Designing a minibinder against a bacterial DUF2281 domain-containing protein

The site on this bacterial DUF2281 domain-containing protein poses a problem of mixed chemistry. Its helical surface sets glycines and hydrophobic side chains among charged and polar ones, and a binder has to fit that uneven shape while paying for any polar group it takes away from water.

Target sequence: MKSHDMFESVNKKTRQDLIALIKKVEKDLEALDKTLWLQVDEKKHNKNRVAGKIGMKTFLLGKLEMLQDELVNLDKDK

Starting sequence of the 76-residue minibinder: PLRLIKNILGVARLLIEIFRNHPELKSILEKIESIAERMVSIAKDPSLSEKTIRASIARHYDELYILFTEFLRVSQ

Here is the predicted structure of the unmutated complex.
Amino acid sequence: MKSHDMFESVNKKTRQDLIALIKKVEKDLEALDKTLWLQVDEKKHNKNRVAGKIGMKTFLLGKLEMLQDELVNLDKDK
Amino acid sequence: PLRLIKNILGVARLLIEIFRNHPELKSILEKIESIAERMVSIAKDPSLSEKTIRASIARHYDELYILFTEFLRVSQ
């Protein structure tokens, strides 16, 4: 079995890999914002569930910033 | 990158307190906290170059992404 070879081949991200990850994070943020908006309207929102979604939004924004910074650094090195 | 990592650690700790009565969600958040603590240690290591720190932090963020995705799915 050569499981180590598979991990070695995925260590390097290309420009297209970064763009795809950024788009995925943006899509997840859009979906999360939609659910937050619906819960504010419904008066049925659970404070713990809202706090969890706000925490998830904070993480996704940080992930987006990291990916955008990686993309900028990749362009600089060219 | 230390600023971003400290934000993640703070969010994880806050969520753990909020979800202390939700064992499945709390367990996922504790894994996130553990990874974030390791990331802080890496970011503060004076023997590592900034390029090495950034590469390691990016890999750990990939692990965090998987865990946060699971957290969101379970929280439904």
């Amino acid at each position: 079995m050569k499981s180590h070879d598979m991990f070695e081949s995925v260590n390097k991200k290309t420009r297209q890999d970064l763009i795809a990850l950024i788009k995925k994070v943006e899509k997840d943020l859009e979906a999360l914002d939609k659910t937050l908006w619906l819960q504010v309207d419904e008066k049925k929102h659970n404070k713990n569930r809202v706090a969890g979604k706000i925490g998830m939004k904070t993480f996704l924004l940080g992930k987006l910033e990291m990916l955008q910074d990686e993309l900028v650094n990749l362009d600089k090195d060219k | 990158p230390l600023r971003l990592i400290k934000n993640i650690l703070g969010v994880a700790r806050l969520l753990i307190e909020i979800f202390r009565n939700h064992p499945e969600l709390k367990s996922i958040l504790e894994k996130i906290e553990s990874i974030a603590e390791r990331m802080v240690s890496i970011a503060k290591d004076p023997s590592l170059s900034e390029k090495t720190i950034r590469a390691s932090i990016a890999r750990h963020y990939d692990e965090l992404y998987i865990l946060f995705t699971e957290f969101l799915r379970v929280s439904q």

All structures and binding outcomes here were computational estimates, and none was measured. Each trial made one change to the incumbent, the best design up to that point, and was compared with it.

Trial 1 made L15F in the binder's first helix, and computed binding went up sharply. The starting design had no reliable pose, whereas the variant docked with Phe15 against target Ala51 and Ile54. The ring probably covered this hydrophobic patch more fully than leucine could. The variant became the incumbent.

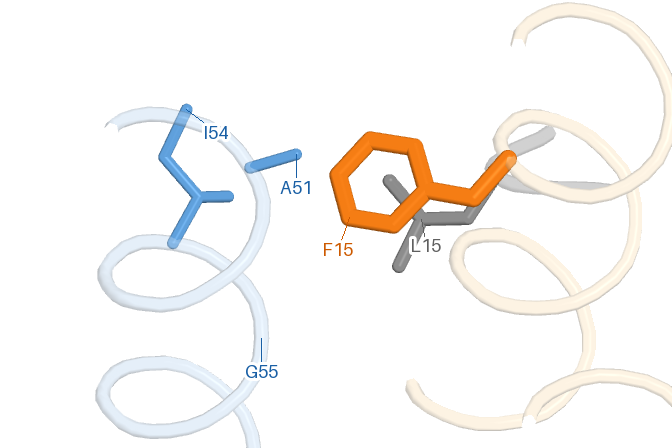
L15F near target Ala51, Ile54 and Gly55, with the old binder overlaid on the new pose (old side chain gray, new orange, target residues blue). Here and below, any dashes link polar atoms that lie close in one sampled model; the text goes by what most predictions agree on, which may be fewer bonds.

In trial 2, F19Y, a turn further along, sent computed binding far down. Phe19 had rested against target Lys47, Asn48 and Ala51, but the tyrosine variant could not be placed with confidence. The added hydroxyl may have lacked room or a partner, and Phe19 stayed.

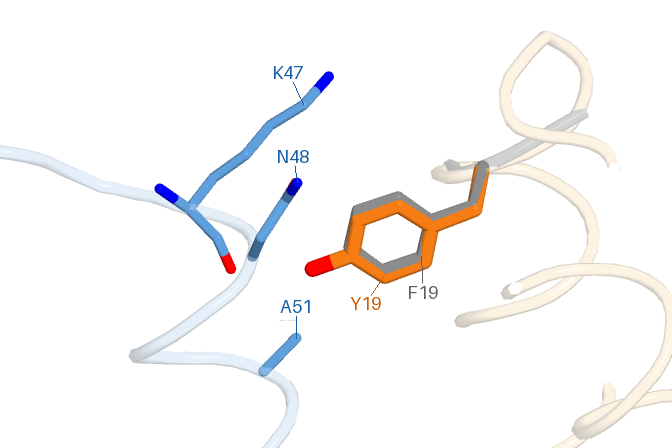
F19Y overlaid on the earlier pose, near target Lys47, Asn48 and Ala51.

Trial 3 put F68K in the third helix, and computed binding fell steeply. Phe68 had covered target Gly55, Met56 and Phe59, and with lysine no dependable pose remained. Burying a charge on that nonpolar surface was probably costly. The change was dropped.

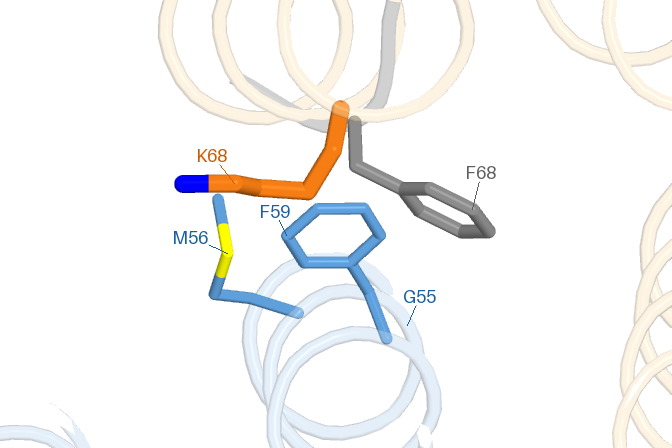
F68K overlaid on the earlier pose, near target Gly55, Met56 and Phe59.

With F15W in trial 4, computed binding went down a long way. The pose became uncertain, suggesting that the larger indole did not fit where phenylalanine met target Ala51 and Ile54. Phe15 was retained.

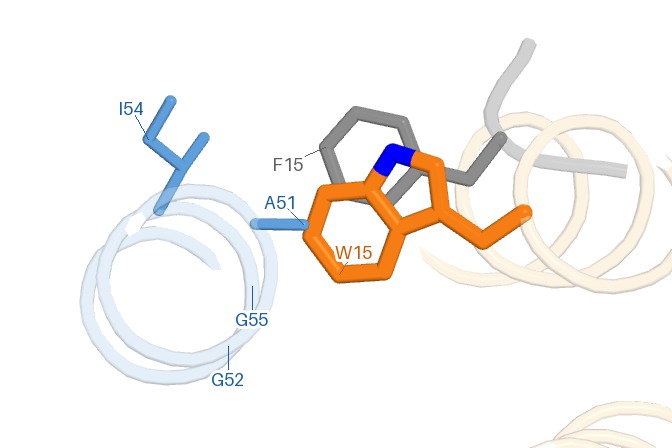
F15W with target Ala51, Gly52, Ile54 and Gly55.

Trial 5, F19L, lowered computed binding greatly. Without the ring against target Lys47, Asn48 and Ala51, the binder had no convincing placement. This incumbent may have depended on the reach of phenylalanine, which it kept.

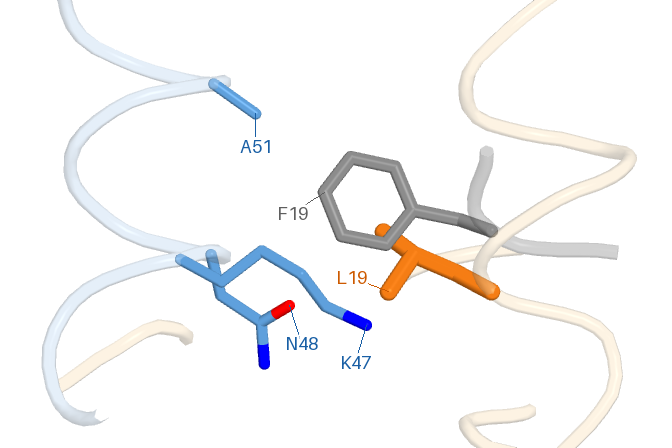
F19L with target Lys47, Asn48 and Ala51.

Trial 6 tested S75Q near the end of the third helix, and computed binding dropped heavily. Ser75 had touched target Asn48, hydrogen-bonded to its backbone and shared a backbone-to-backbone hydrogen bond with target Arg49. Glutamine gave no reliable pose, perhaps because it was too long for so close an approach, and serine stayed.

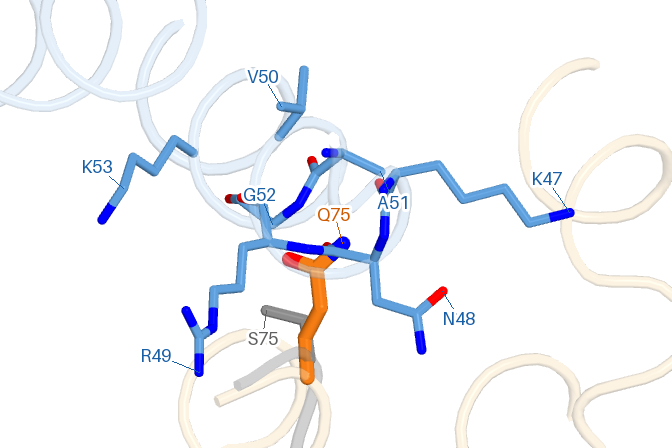
S75Q overlaid on the earlier pose, near target Lys47 through Lys53.

After F15E in trial 7, computed binding was far lower. The ring's contact with target Ala51 and Ile54 gave way to an uncertain pose, plausibly because a carboxylate would lose its water there without gaining a partner. The incumbent stood.

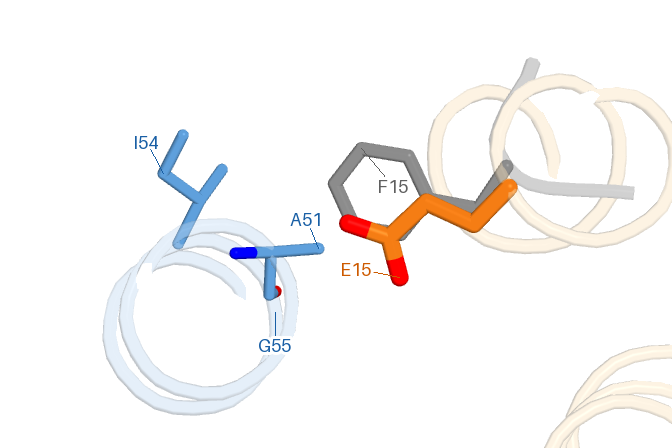
F15E with target Ala51, Ile54 and Gly55.

Trial 8 brought L72Y to the third helix, and computed binding went up. Leucine had lain against target Gly52 and Lys53. Tyrosine kept those contacts and reached target Met56, while binder Gln76 came to touch target Arg49. A broad ring likely suited the flat surface left by the glycine. The change was carried forward.

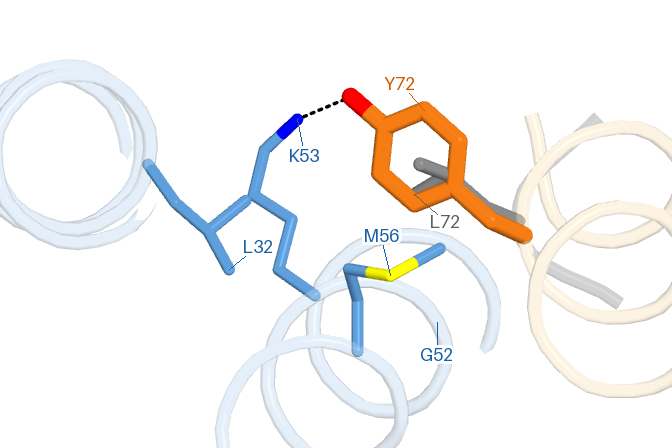
L72Y with target Leu32, Gly52, Lys53 and Met56.

In trial 9, Y61R in the third helix left computed binding about level. Tyr61 had contacted target Phe59, Gly62, Lys63 and Met66, with hydrogen bonds to the backbone of Phe59 and Lys63. Arginine still touched Phe59 and Lys63 and formed a salt bridge with target Glu70. Elsewhere, binder Ile8 and Phe68 picked up contact with target Phe59 and Met56, respectively. Gains and losses apparently cancelled, and tyrosine stayed.

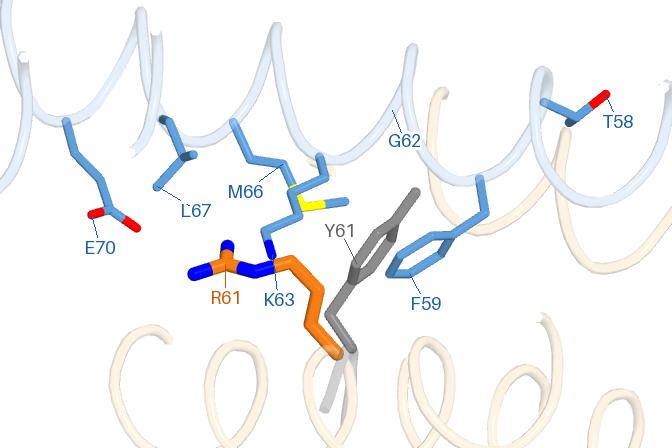
Y61R with target Phe59, Gly62, Lys63, Met66 and Glu70.

Trial 10 made R54M, earlier in the same helix, and computed binding hardly moved. Binder Arg54 had only grazed target Asn73, and methionine found no lasting contact, so there was probably little to lose. The incumbent was unchanged.

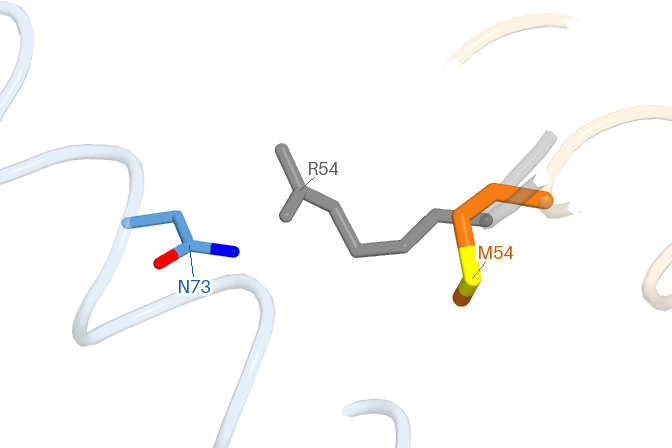
R54M with target Asn73.

Y65E, in trial 11, raised computed binding. Tyr65 of the binder's third helix had leaned on target Phe59. Glutamate preserved that contact and added a salt bridge with target Lys63, the likely source of the gain. This variant became the incumbent.

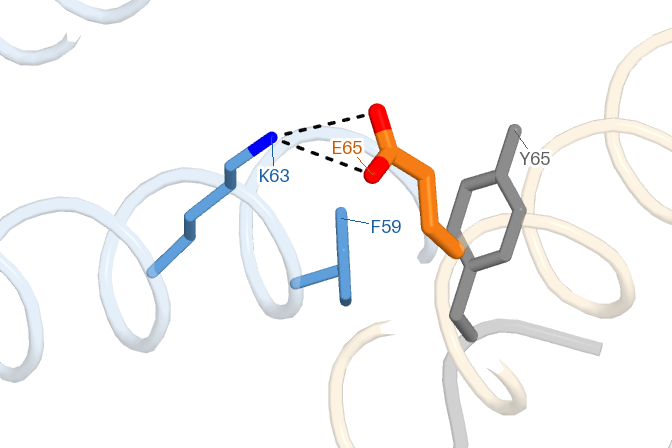
Y65E with target Phe59 and Lys63.

Trial 12 repeated F19L on the incumbent carrying L15F/Y65E/L72Y, and computed binding held roughly steady. Leucine touched target Lys47 and Asn48 but missed Ala51, while binder Ile18 lost target Lys47 and binder Arg54 lost target Asn73. The same change had been very costly in trial 5, so the contacts added since may have made the pose less dependent on this ring. Phe19 remained.

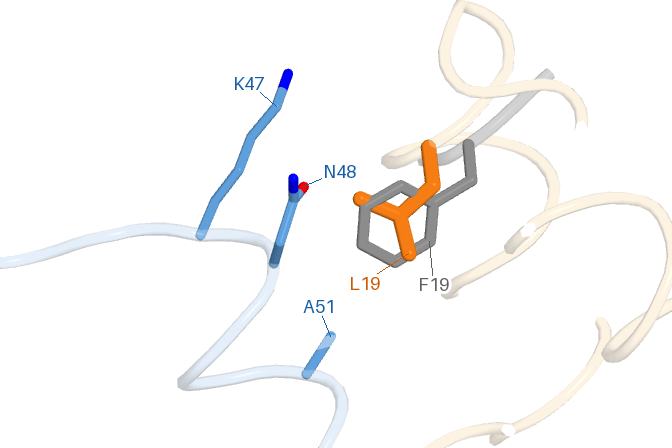
F19L beside target Lys47, Asn48 and Ala51.

With Y61A in trial 13, computed binding stayed about the same. Tyrosine had spanned target Phe59, Gly62, Lys63 and Met66. Alanine reached only Met66, although binder Ile8 gained contact with target Phe59. The contacts do not readily explain why losing so much surface cost so little. The change was not kept.

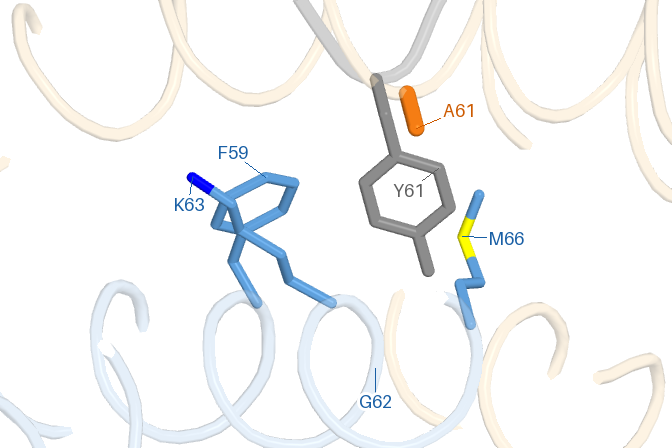
Y61A with target Phe59, Gly62, Lys63 and Met66.

Trial 14 introduced L4G near the start of the first helix, and computed binding rose. Leu4 had sat against target Gly62 and Glu65, whereas Gly4 made a hydrogen bond from its backbone to target Glu65. Binder Ile8 gained contact with target Phe59, and binder Gln76 lost a hydrogen bond to the backbone of target Arg49. Removing the side chain may have let the helix settle closer. The variant took over as incumbent.

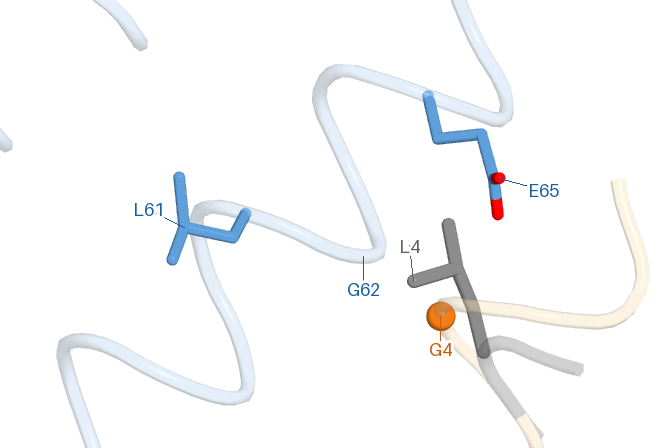
L4G with target Leu61, Gly62 and Glu65.

In trial 15, V11A in the first helix made little difference to computed binding. Valine had pressed against target Thr58 and alanine merely brushed it, which suggests that this contact contributed little. Val11 stayed.

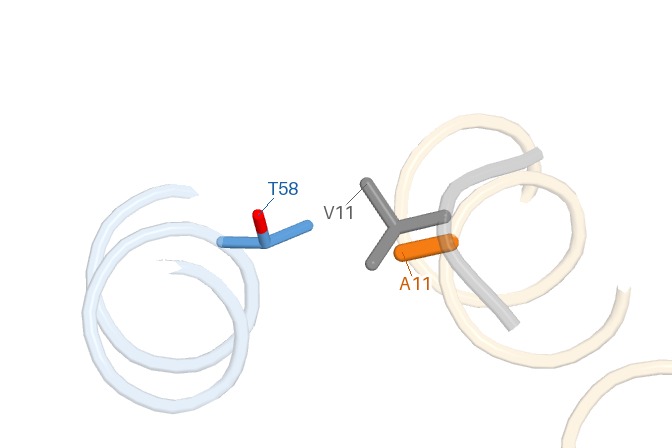
V11A with target Thr58.

Trial 16 tested F68L, and computed binding was essentially unchanged. In this incumbent Phe68 touched target Gly55 and Phe59, and leucine met these as well as Met56. Set beside the lysine result in an earlier background, this suggests that hydrophobicity mattered more than aromaticity here. Phenylalanine was retained.

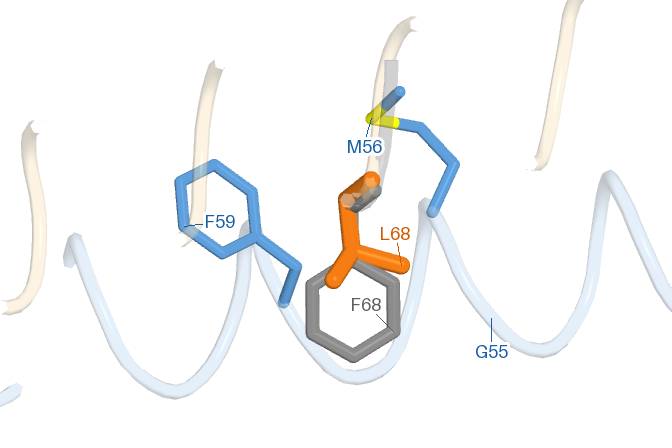
F68L with target Gly55, Met56 and Phe59.

Trial 17, R3Q in the first helix, moved computed binding neither clearly up nor down. Arginine and glutamine each only skimmed target Glu65, so the positive charge was probably doing little. The incumbent stood.

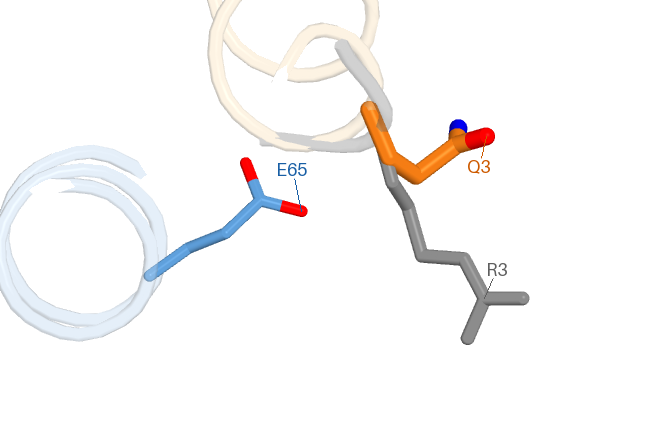
R3Q with target Glu65.

The best design overall was L4G/L15F/Y65E/L72Y, from trial 14. Its computed binding was far above that of the start, and its interface was predicted with confidence.

Final sequence: PLRGIKNILGVARLFIEIFRNHPELKSILEKIESIAERMVSIAKDPSLSEKTIRASIARHYDELEILFTEFYRVSQ

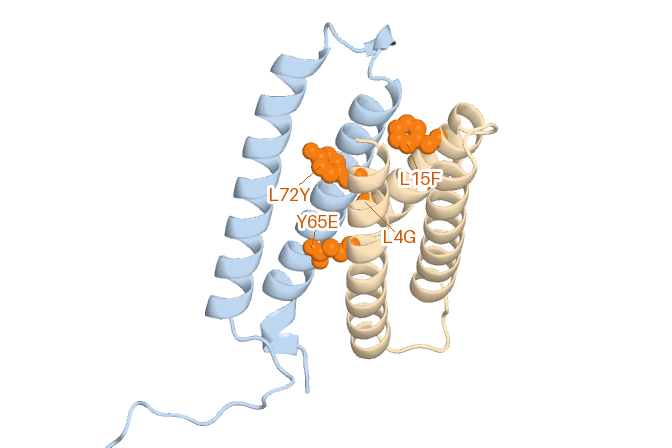
The final complex, with the target pale blue, the binder pale orange and the side chains that differ from the start as orange spheres.

The predictions favor a binder that lays its first and third helices along the target's stretch from Ala51 to Phe59 and covers it with nonpolar side chains. Binder position 15 did best with phenylalanine against target Ala51 and Ile54, far ahead of leucine, tryptophan or glutamate. Position 68 accepted phenylalanine or leucine over target Gly55 and Phe59, and position 72 preferred a tyrosine reaching target Met56. Phenylalanine was the safest choice at position 19, where leucine was tolerated only in a later background. Binder Ile8, Leu64 and Phe71 also lined this surface but were never varied.

Around that core, the predictions favor glutamate at binder position 65 to pair with target Lys63, and small residues where the backbone meets the target, namely glycine at 4 and serine at 75. Binder positions 3, 11, 54 and 61 tolerated the replacements tried. The models argue against charge at 15 or 68, extra bulk at 15 or 75, and an added hydroxyl on the ring at 19.